A nanobody against an HNH endonuclease, mutation by mutation

A tryptophan on one helix of the target, an HNH endonuclease, offers the broadest ring at this binding site. Nearby lie a strand with backbone groups available for hydrogen bonding and a long helix that mixes glutamates with hydrophobic side chains.

Target sequence: MQRKSDYSPEMIAFLAEHYPKAPVKDWMNEFNERFGTNKSKIALSGSCKRFGIKSGRTGQFEKGHVSHNKGKPHPLRGKAKETAFGGVRSNRPDDEKPLGATRICNKDGYLLVKVRMGTNAYELYHRILWSQHHGEIPPNHVIRFYDNSPEKLANPTIDNLFMVSRPVHCRLTQMKLSDIPMEHKETMILIAQIEQQIQDKS

Starting nanobody: EVQLVESGGRLVRTGGSLRLSCAASGSTFSNYVVGWFRQAPGKEREVVALISTSDSSKWHADFVKGRFTISRDNAKNTVYLQMNSLKPEDTAVYYCAAANTKFGLLYWGQGTQVTVSS

Backbone model:
Amino acid sequence: MQRKSDYSPEMIAFLAEHYPKAPVKDWMNEFNERFGTNKSKIALSGSCKRFGIKSGRTGQFEKGHVSHNKGKPHPLRGKAKETAFGGVRSNRPDDEKPLGATRICNKDGYLLVKVRMGTNAYELYHRILWSQHHGEIPPNHVIRFYDNSPEKLANPTIDNLFMVSRPVHCRLTQMKLSDIPMEHKETMILIAQIEQQIQDKS
Amino acid sequence: EVQLVESGGRLVRTGGSLRLSCAASGSTFSNYVVGWFRQAPGKEREVVALISTSDSSKWHADFVKGRFTISRDNAKNTVYLQMNSLKPEDTAVYYCAAANTKFGLLYWGQGTQVTVSS
Repeated sequence: MQRKSDYSPEMIAFLAEHYPKAPVKDWMNEFNERFGTNKSKIALSGSCKRFGIKSGRTGQFEKGHVSHNKGKPHPLRGKAKETAFGGVRSNRPDDEKPLGATRICNKDGYLLVKVRMGTNAYELYHRILWSQHHGEIPPNHVIRFYDNSPEKLANPTIDNLFMVSRPVHCRLTQMKLSDIPMEHKETMILIAQIEQQIQDKS
Repeated sequence: EVQLVESGGRLVRTGGSLRLSCAASGSTFSNYVVGWFRQAPGKEREVVALISTSDSSKWHADFVKGRFTISRDNAKNTVYLQMNSLKPEDTAVYYCAAANTKFGLLYWGQGTQVTVSS
């Protein structure tokens, strides 16, 4: 049964390392053996595309979001292949990180995963995880954690996530839901939803 | 998608007791947080009592603590509010609400009138 698939940061890193270098058929078995999965070539290729990992093998090489070179030196052919990337340099630590690299956001403690090169390269892993299980997140909606302990924020699981509208999210933050004992969180979320619904009708 | 029907509201004397029921159809209560709410004429709707999906976690508003008790019977797909030592201030329309908080889904019943006479 392959209907639900969670891609851990380690799995994303594997995809980012292998997809640019070889066709999926060349490493699919290694992926499945290493991670204990049974994903098809189509599933792995689709996930690479969803995560923004480019193959590069099609003869269409693209740098991340900074590949356009208006006002930059033009790449030289042949010997100048080393200079073909003259518009993109490793002068920022985050720009050097491979796809699938992770970091913890200093502000909120959430796990971020690098899913593309260039600007806006990182996405919240828990939003990726939610989307993989439940589909596209509607506009003006937030994915929150039931258990906000640092360990849980750094290691999201689908059973620890819930979705609320942004107005309800703001209300839950004002109530300091993160400080409420786990056994009372469901009931406080219900209160917040109802209070917001009443406010929206007034 | 859940349909909720409250029952048991009636006229009762001060000091009396009453049991409200909220029956669900179309789905089971086992995945829902359920609550009782009330609205007196000219006042905002307010929470009375809440019960978690597991029924191990119950919450009662301070103004009813010790007098009202929420409970659930998942086999009968029903949630109850036992109301003891009733006061005229308890006069209101009582509503049942159920929520699947994971996806932000919220359902209301039509309400049942409770009137407490002096």

All structures here are predicted, and all outcomes are computed from their interfaces rather than measured. Numbering is sequential along each chain and follows no antibody scheme. Every mutation is in the binder, and every residue mentioned from Trp130 upward is the target's.

At the start, the binder's CDR3 loop sets Lys102 and Phe103 against Trp130, while CDR1, CDR2 and framework residues follow the long helix from Glu183 to Gln197. This design is the first reference, meaning the best so far, from which each variant is made and against which it is judged.

The first variant combines S57T and K58T in CDR2 with G104D in CDR3, and computed binding goes up. Where glycine only grazed the target, Asp104 hydrogen-bonds to His141 and Gln193 and touches Val164. Thr57 stays against Glu183 but loses the serine's hydrogen bonds, and position 58 makes no lasting contact with either side chain. No single mutation can take the credit, and all three enter the reference.

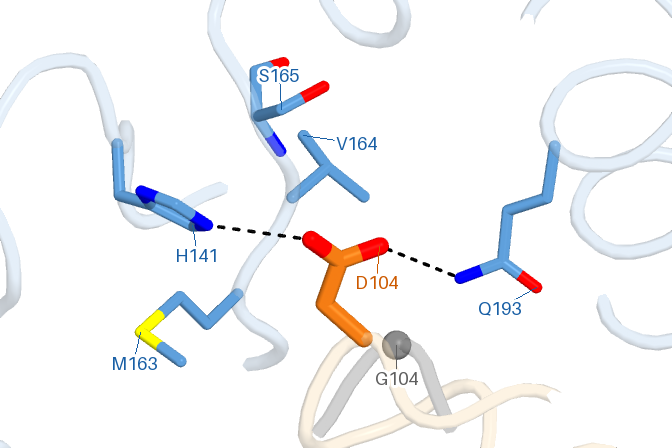
G104D near His141, Val164 and Gln193, with the old residue in gray, the new in orange and the target's residues in blue. Each close-up shows one of several predicted models, with close polar atoms joined by dashes; the text counts only contacts that most of the models share.

L50W in CDR2 with D104H is computed to be unfavorable. His104 reaches more of the target than aspartate did and hydrogen-bonds to Ser165. Trp50, however, trades the leucine's contact with Ile191 for Leu190, and the binder's Thr53 loses its hydrogen bonds to Glu186. The bulky indole may push CDR2 out of position.

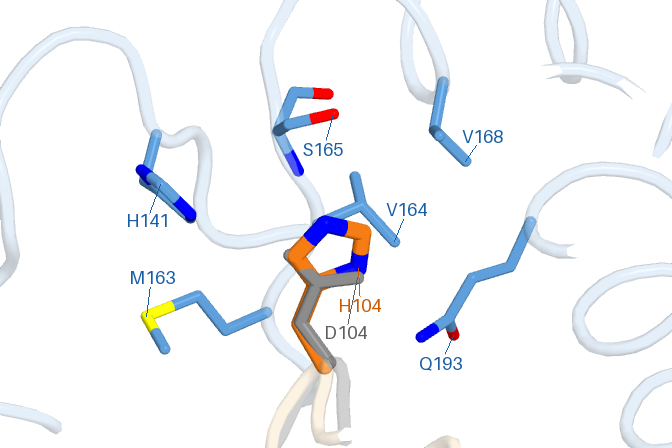
D104H among the target's His141, Ser165, Val168 and Gln193.

With L50D, S52D and K102R, computed binding goes down sharply. Asp50 hydrogen-bonds to Thr187 but leaves Ile191, and Val33 in the binder's CDR1 loses Thr187 and Leu190. Asp52 only brushes Glu186, while Arg102 keeps most of the lysine's contacts. A likely cost is placing carboxylates beside a helix face that is partly hydrophobic and already acidic.

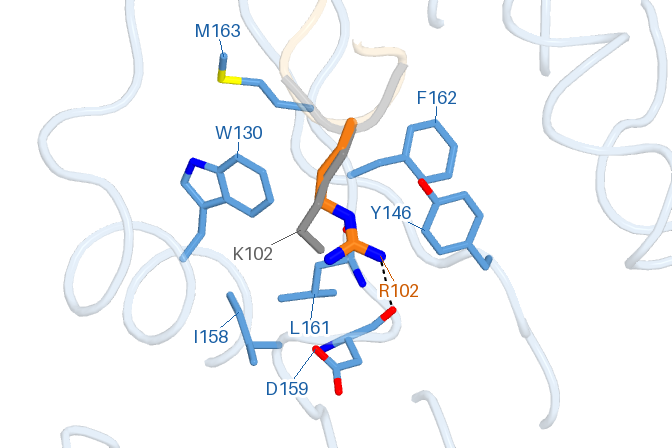
K102R beside the target's Trp130, Ile158, Leu161, Phe162 and Met163.

S52T, T101N and F103Y together are predicted to be severely damaging. In the reference, Ser52 skims the long helix, Thr101 rests on Ile189 and Leu190, and Phe103 lies against Trp130 and His134. The variant cannot be placed reliably on the target, so its contacts are unknown. Added polarity at 101 and 103 may suit those surfaces poorly, but Thr52 could also contribute.

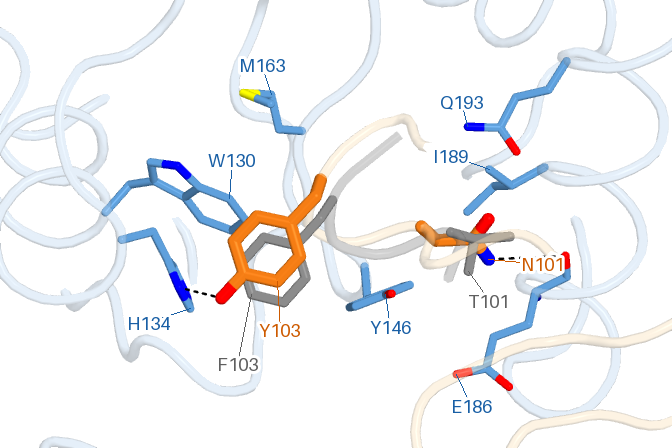
T101N and F103Y with the target's Trp130, His134 and Ile189.

The CDR3 pair K102F and F103N is far inferior by the score. Again, no dependable arrangement of the complex emerges. The reference's Lys102 lies along Trp130 and Phe162, hydrogen-bonds to the backbone of Ile158 and Leu161, and pairs its own backbone with that of Met163. A phenylalanine side chain cannot donate hydrogen bonds, and Asn103 removes the neighboring ring, so either mutation could unseat the loop.

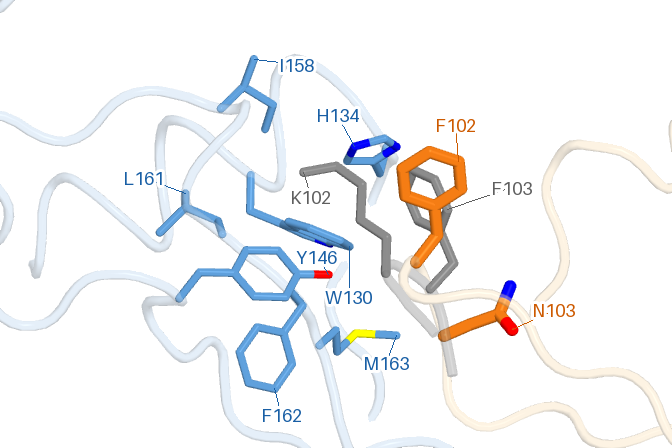
K102F and F103N near the target's Trp130, His134 and Phe162.

T57I with K102R is predicted to be tolerated, scoring about level with the reference. Ile57 adds His184 to the threonine's contact with Glu183. Arginine, long and positively charged like lysine, reproduces its packing and its bonds to the target backbone, which suggests that it can fill the same role. Neither mutation is carried forward.

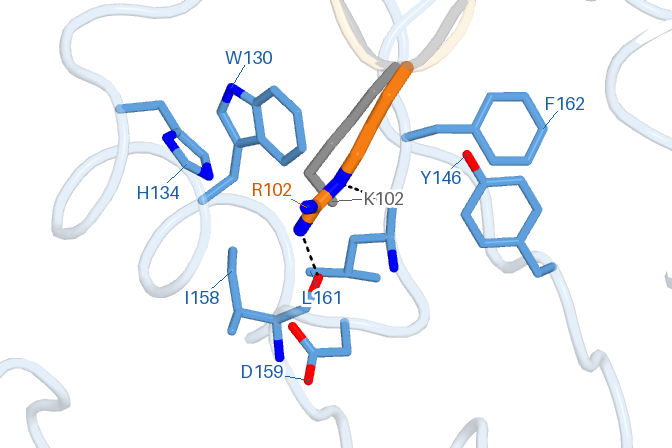
K102R with the target's Trp130, Ile158, Leu161 and Phe162.

Next come T101V and D104G, a pair predicted to be advantageous. Valine replaces the threonine's hydroxyl with a methyl, keeping Ile189 and Leu190 and adding Glu186. The return to Gly104 gives up the hydrogen bonds to His141 and Gln193, so the predicted interface evidently can do without them. Elsewhere, the binder's Trp59 gains contact with Ile191. This variant becomes the reference.

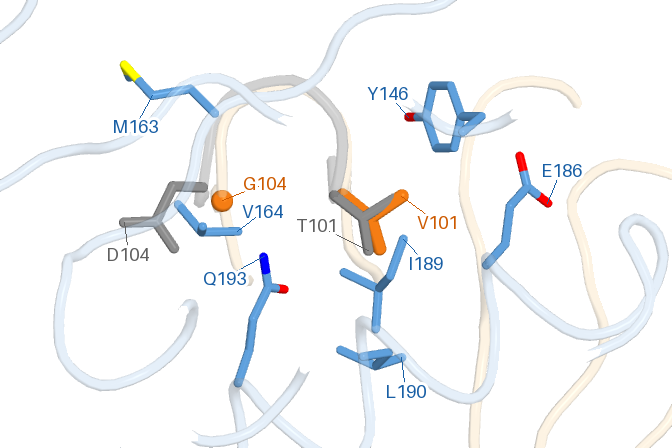
T101V and D104G near the target's Glu186, Ile189, Leu190 and Gln193.

S52T with G104N is computed to be strongly unfavorable. Asn104 gains a hydrogen bond to Gln193, which glycine scarcely reached, and Thr52 stays at the fringe as serine did. These contacts do not explain the loss.

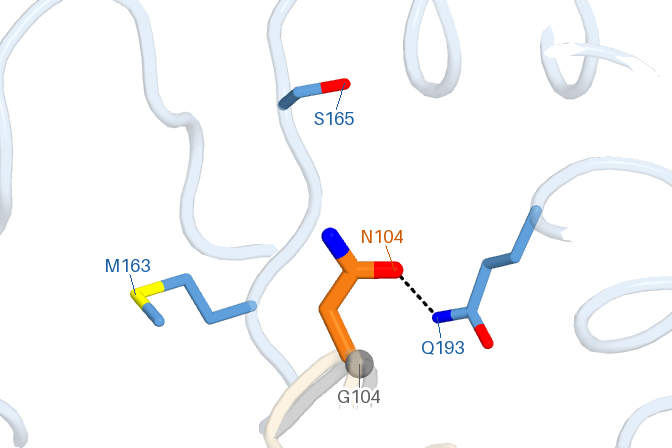
G104N beside the target's Met163, Ser165 and Gln193.

When K102Y is paired with L106P in CDR3, computed binding goes down steeply. No trustworthy model of the complex results. Tyrosine lacks the flexible, charged tip that lysine presents to the target backbone, while proline removes the leucine that covered Ile194 and restricts the loop's shape. Either could be responsible.

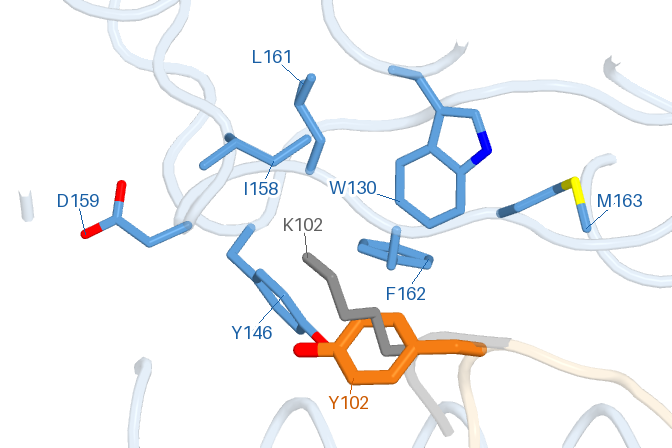
K102Y among the target's Trp130, Ile158, Phe162 and Met163.

V101T alone is inferior by the score. Threonine still meets Ile189 and Leu190 but loses Glu186. Because the two side chains are nearly the same shape, the result suggests that a methyl suits this largely nonpolar spot better than a hydroxyl. It also isolates a benefit of Val101, which stays in the reference.

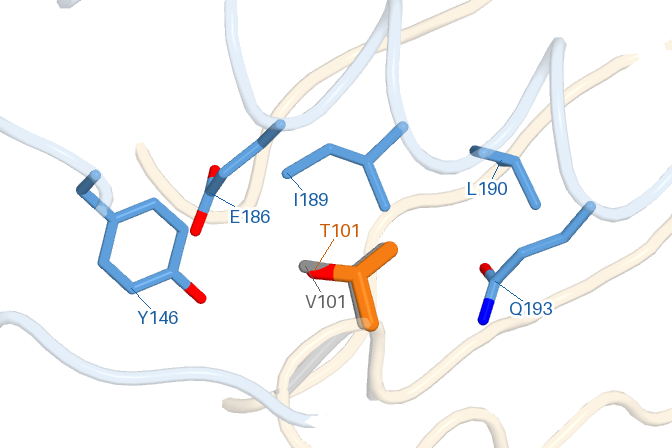
V101T against the target's Glu186, Ile189 and Leu190.

On its own, S52T is predicted to be damaging. Like serine, Thr52 only skirts the long helix, but the adjacent Thr53 no longer nestles against Glu186. The extra methyl may disturb CDR2, and so may account for part of the losses in the earlier variants that carry it.

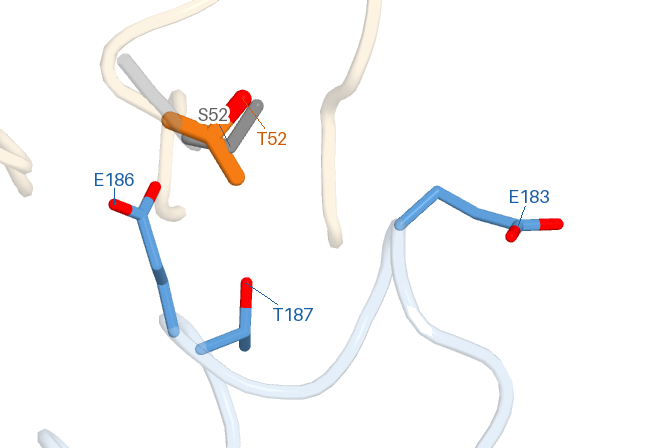
S52T near the target's Glu183, Glu186 and Thr187.

The combination of V33A, L50F and T53V is computed to be highly unfavorable. Alanine hardly reaches the helix where Val33 met Glu186, Thr187 and Leu190. Val53 retains the backbone hydrogen bond to Glu186 but has no hydroxyl for the side-chain one. Phe50 adds Ile194, apparently without making up the difference. Note that the threonine-to-valine swap favored at 101 here removes a group that has a bonding partner.

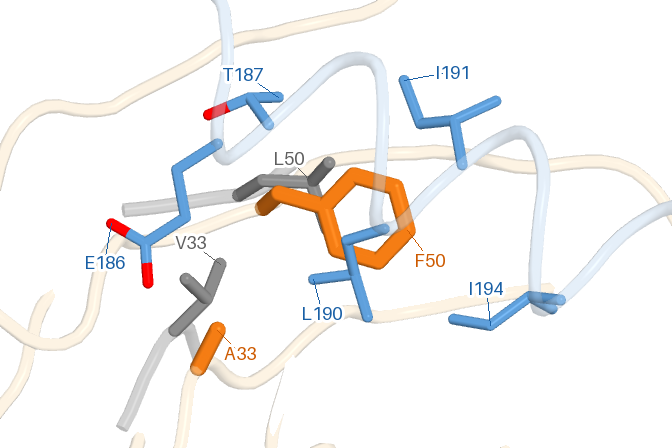
L50F and V33A along the target's Glu186, Thr187, Leu190, Ile191 and Ile194.

Computed binding goes down with S52D and K102R. Arg102 keeps the lysine's contacts and adds Asp159, whereas Asp52 puts a negative charge close to Glu186, where serine was neutral. Since arginine was tolerated alongside T57I, repulsion at 52 is the likelier cause.

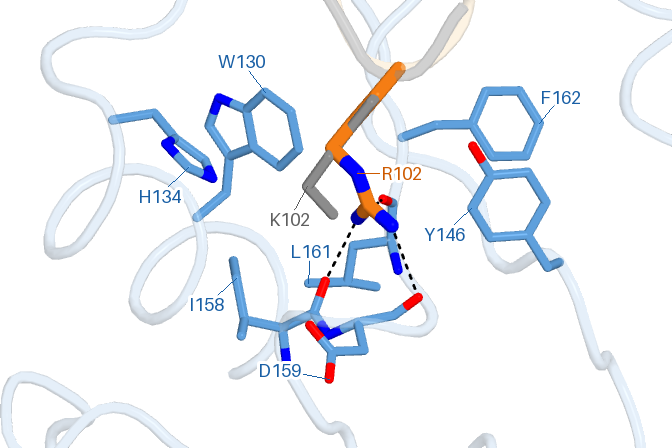
K102R near the target's Trp130, Ile158, Asp159 and Leu161.

W59N, in CDR2, is superior by the score. The tryptophan leaned on Met188 and Ile191, and the much smaller asparagine instead hydrogen-bonds to Thr187. The binder's Ala99 and Val101 both lose contact with Leu190. A well-placed polar partner for the Thr187 hydroxyl may be worth more here than the lost packing. Asn59 joins the reference.

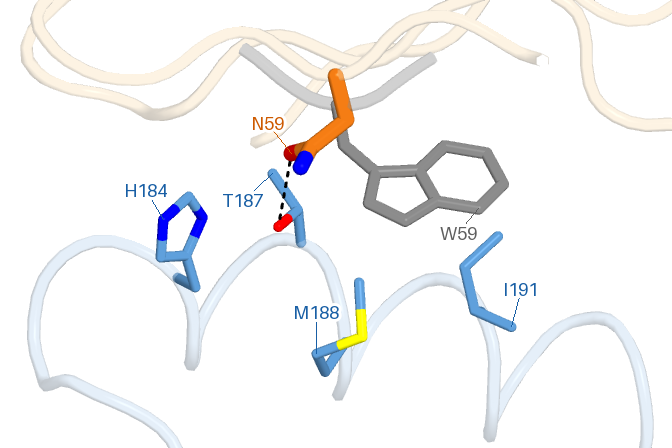
W59N with the target's His184, Thr187, Met188 and Ile191.

A run of histidines in CDR2, L50H, I51H and S52H, is predicted to be very damaging. His50 loses the leucine's contact with Ile191, His51 makes no consistent contact, and His52 presses on Thr187, which serine only brushed. Thr53 loses both its hydrogen bonds and its packing with Glu186, suggesting that the rings displace the loop.

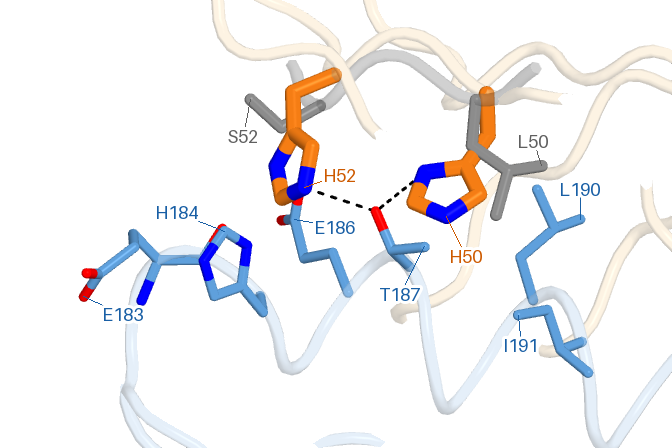
L50H and S52H beside the target's Glu186, Thr187 and Ile191.

The best design overall is therefore the reference carrying S57T, K58T, W59N and T101V. It is far superior to the start by the score, and its interface is predicted with confidence.

Final nanobody: EVQLVESGGRLVRTGGSLRLSCAASGSTFSNYVVGWFRQAPGKEREVVALISTSDSTTNHADFVKGRFTISRDNAKNTVYLQMNSLKPEDTAVYYCAAANVKFGLLYWGQGTQVTVSS

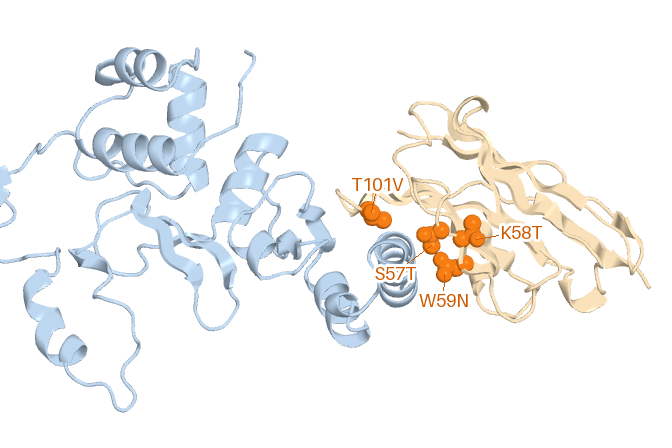
The final complex, with the target in pale blue, the binder in pale orange and the side chains that differ from the start as orange spheres.

The predictions favor a binder that holds both the Trp130 patch and the long helix. At the patch, they favor a long, positive hydrogen-bond donor at 102, lysine or perhaps arginine, with Phe103 against Trp130 and His134. Along the helix, they favor moderately sized hydrophobic residues at 33, 50 and 101, while Phe37, Leu106 and Trp108 cover Ile194. The helix's polar groups are matched by Thr53 at Glu186, Asn59 at Thr187 and, in the final model, Thr57 at the backbone of Glu183. Small residues suit 52 and 104, which remain serine and glycine.

The predictions argue against bulk or negative charge at 50 and 52, rings at 102, proline at 106, and changes that pull Thr53 away from Glu186. Single mutations support Ser52, Asn59 and Val101 directly, while the other preferences are inferred from combined mutations or modelled contacts.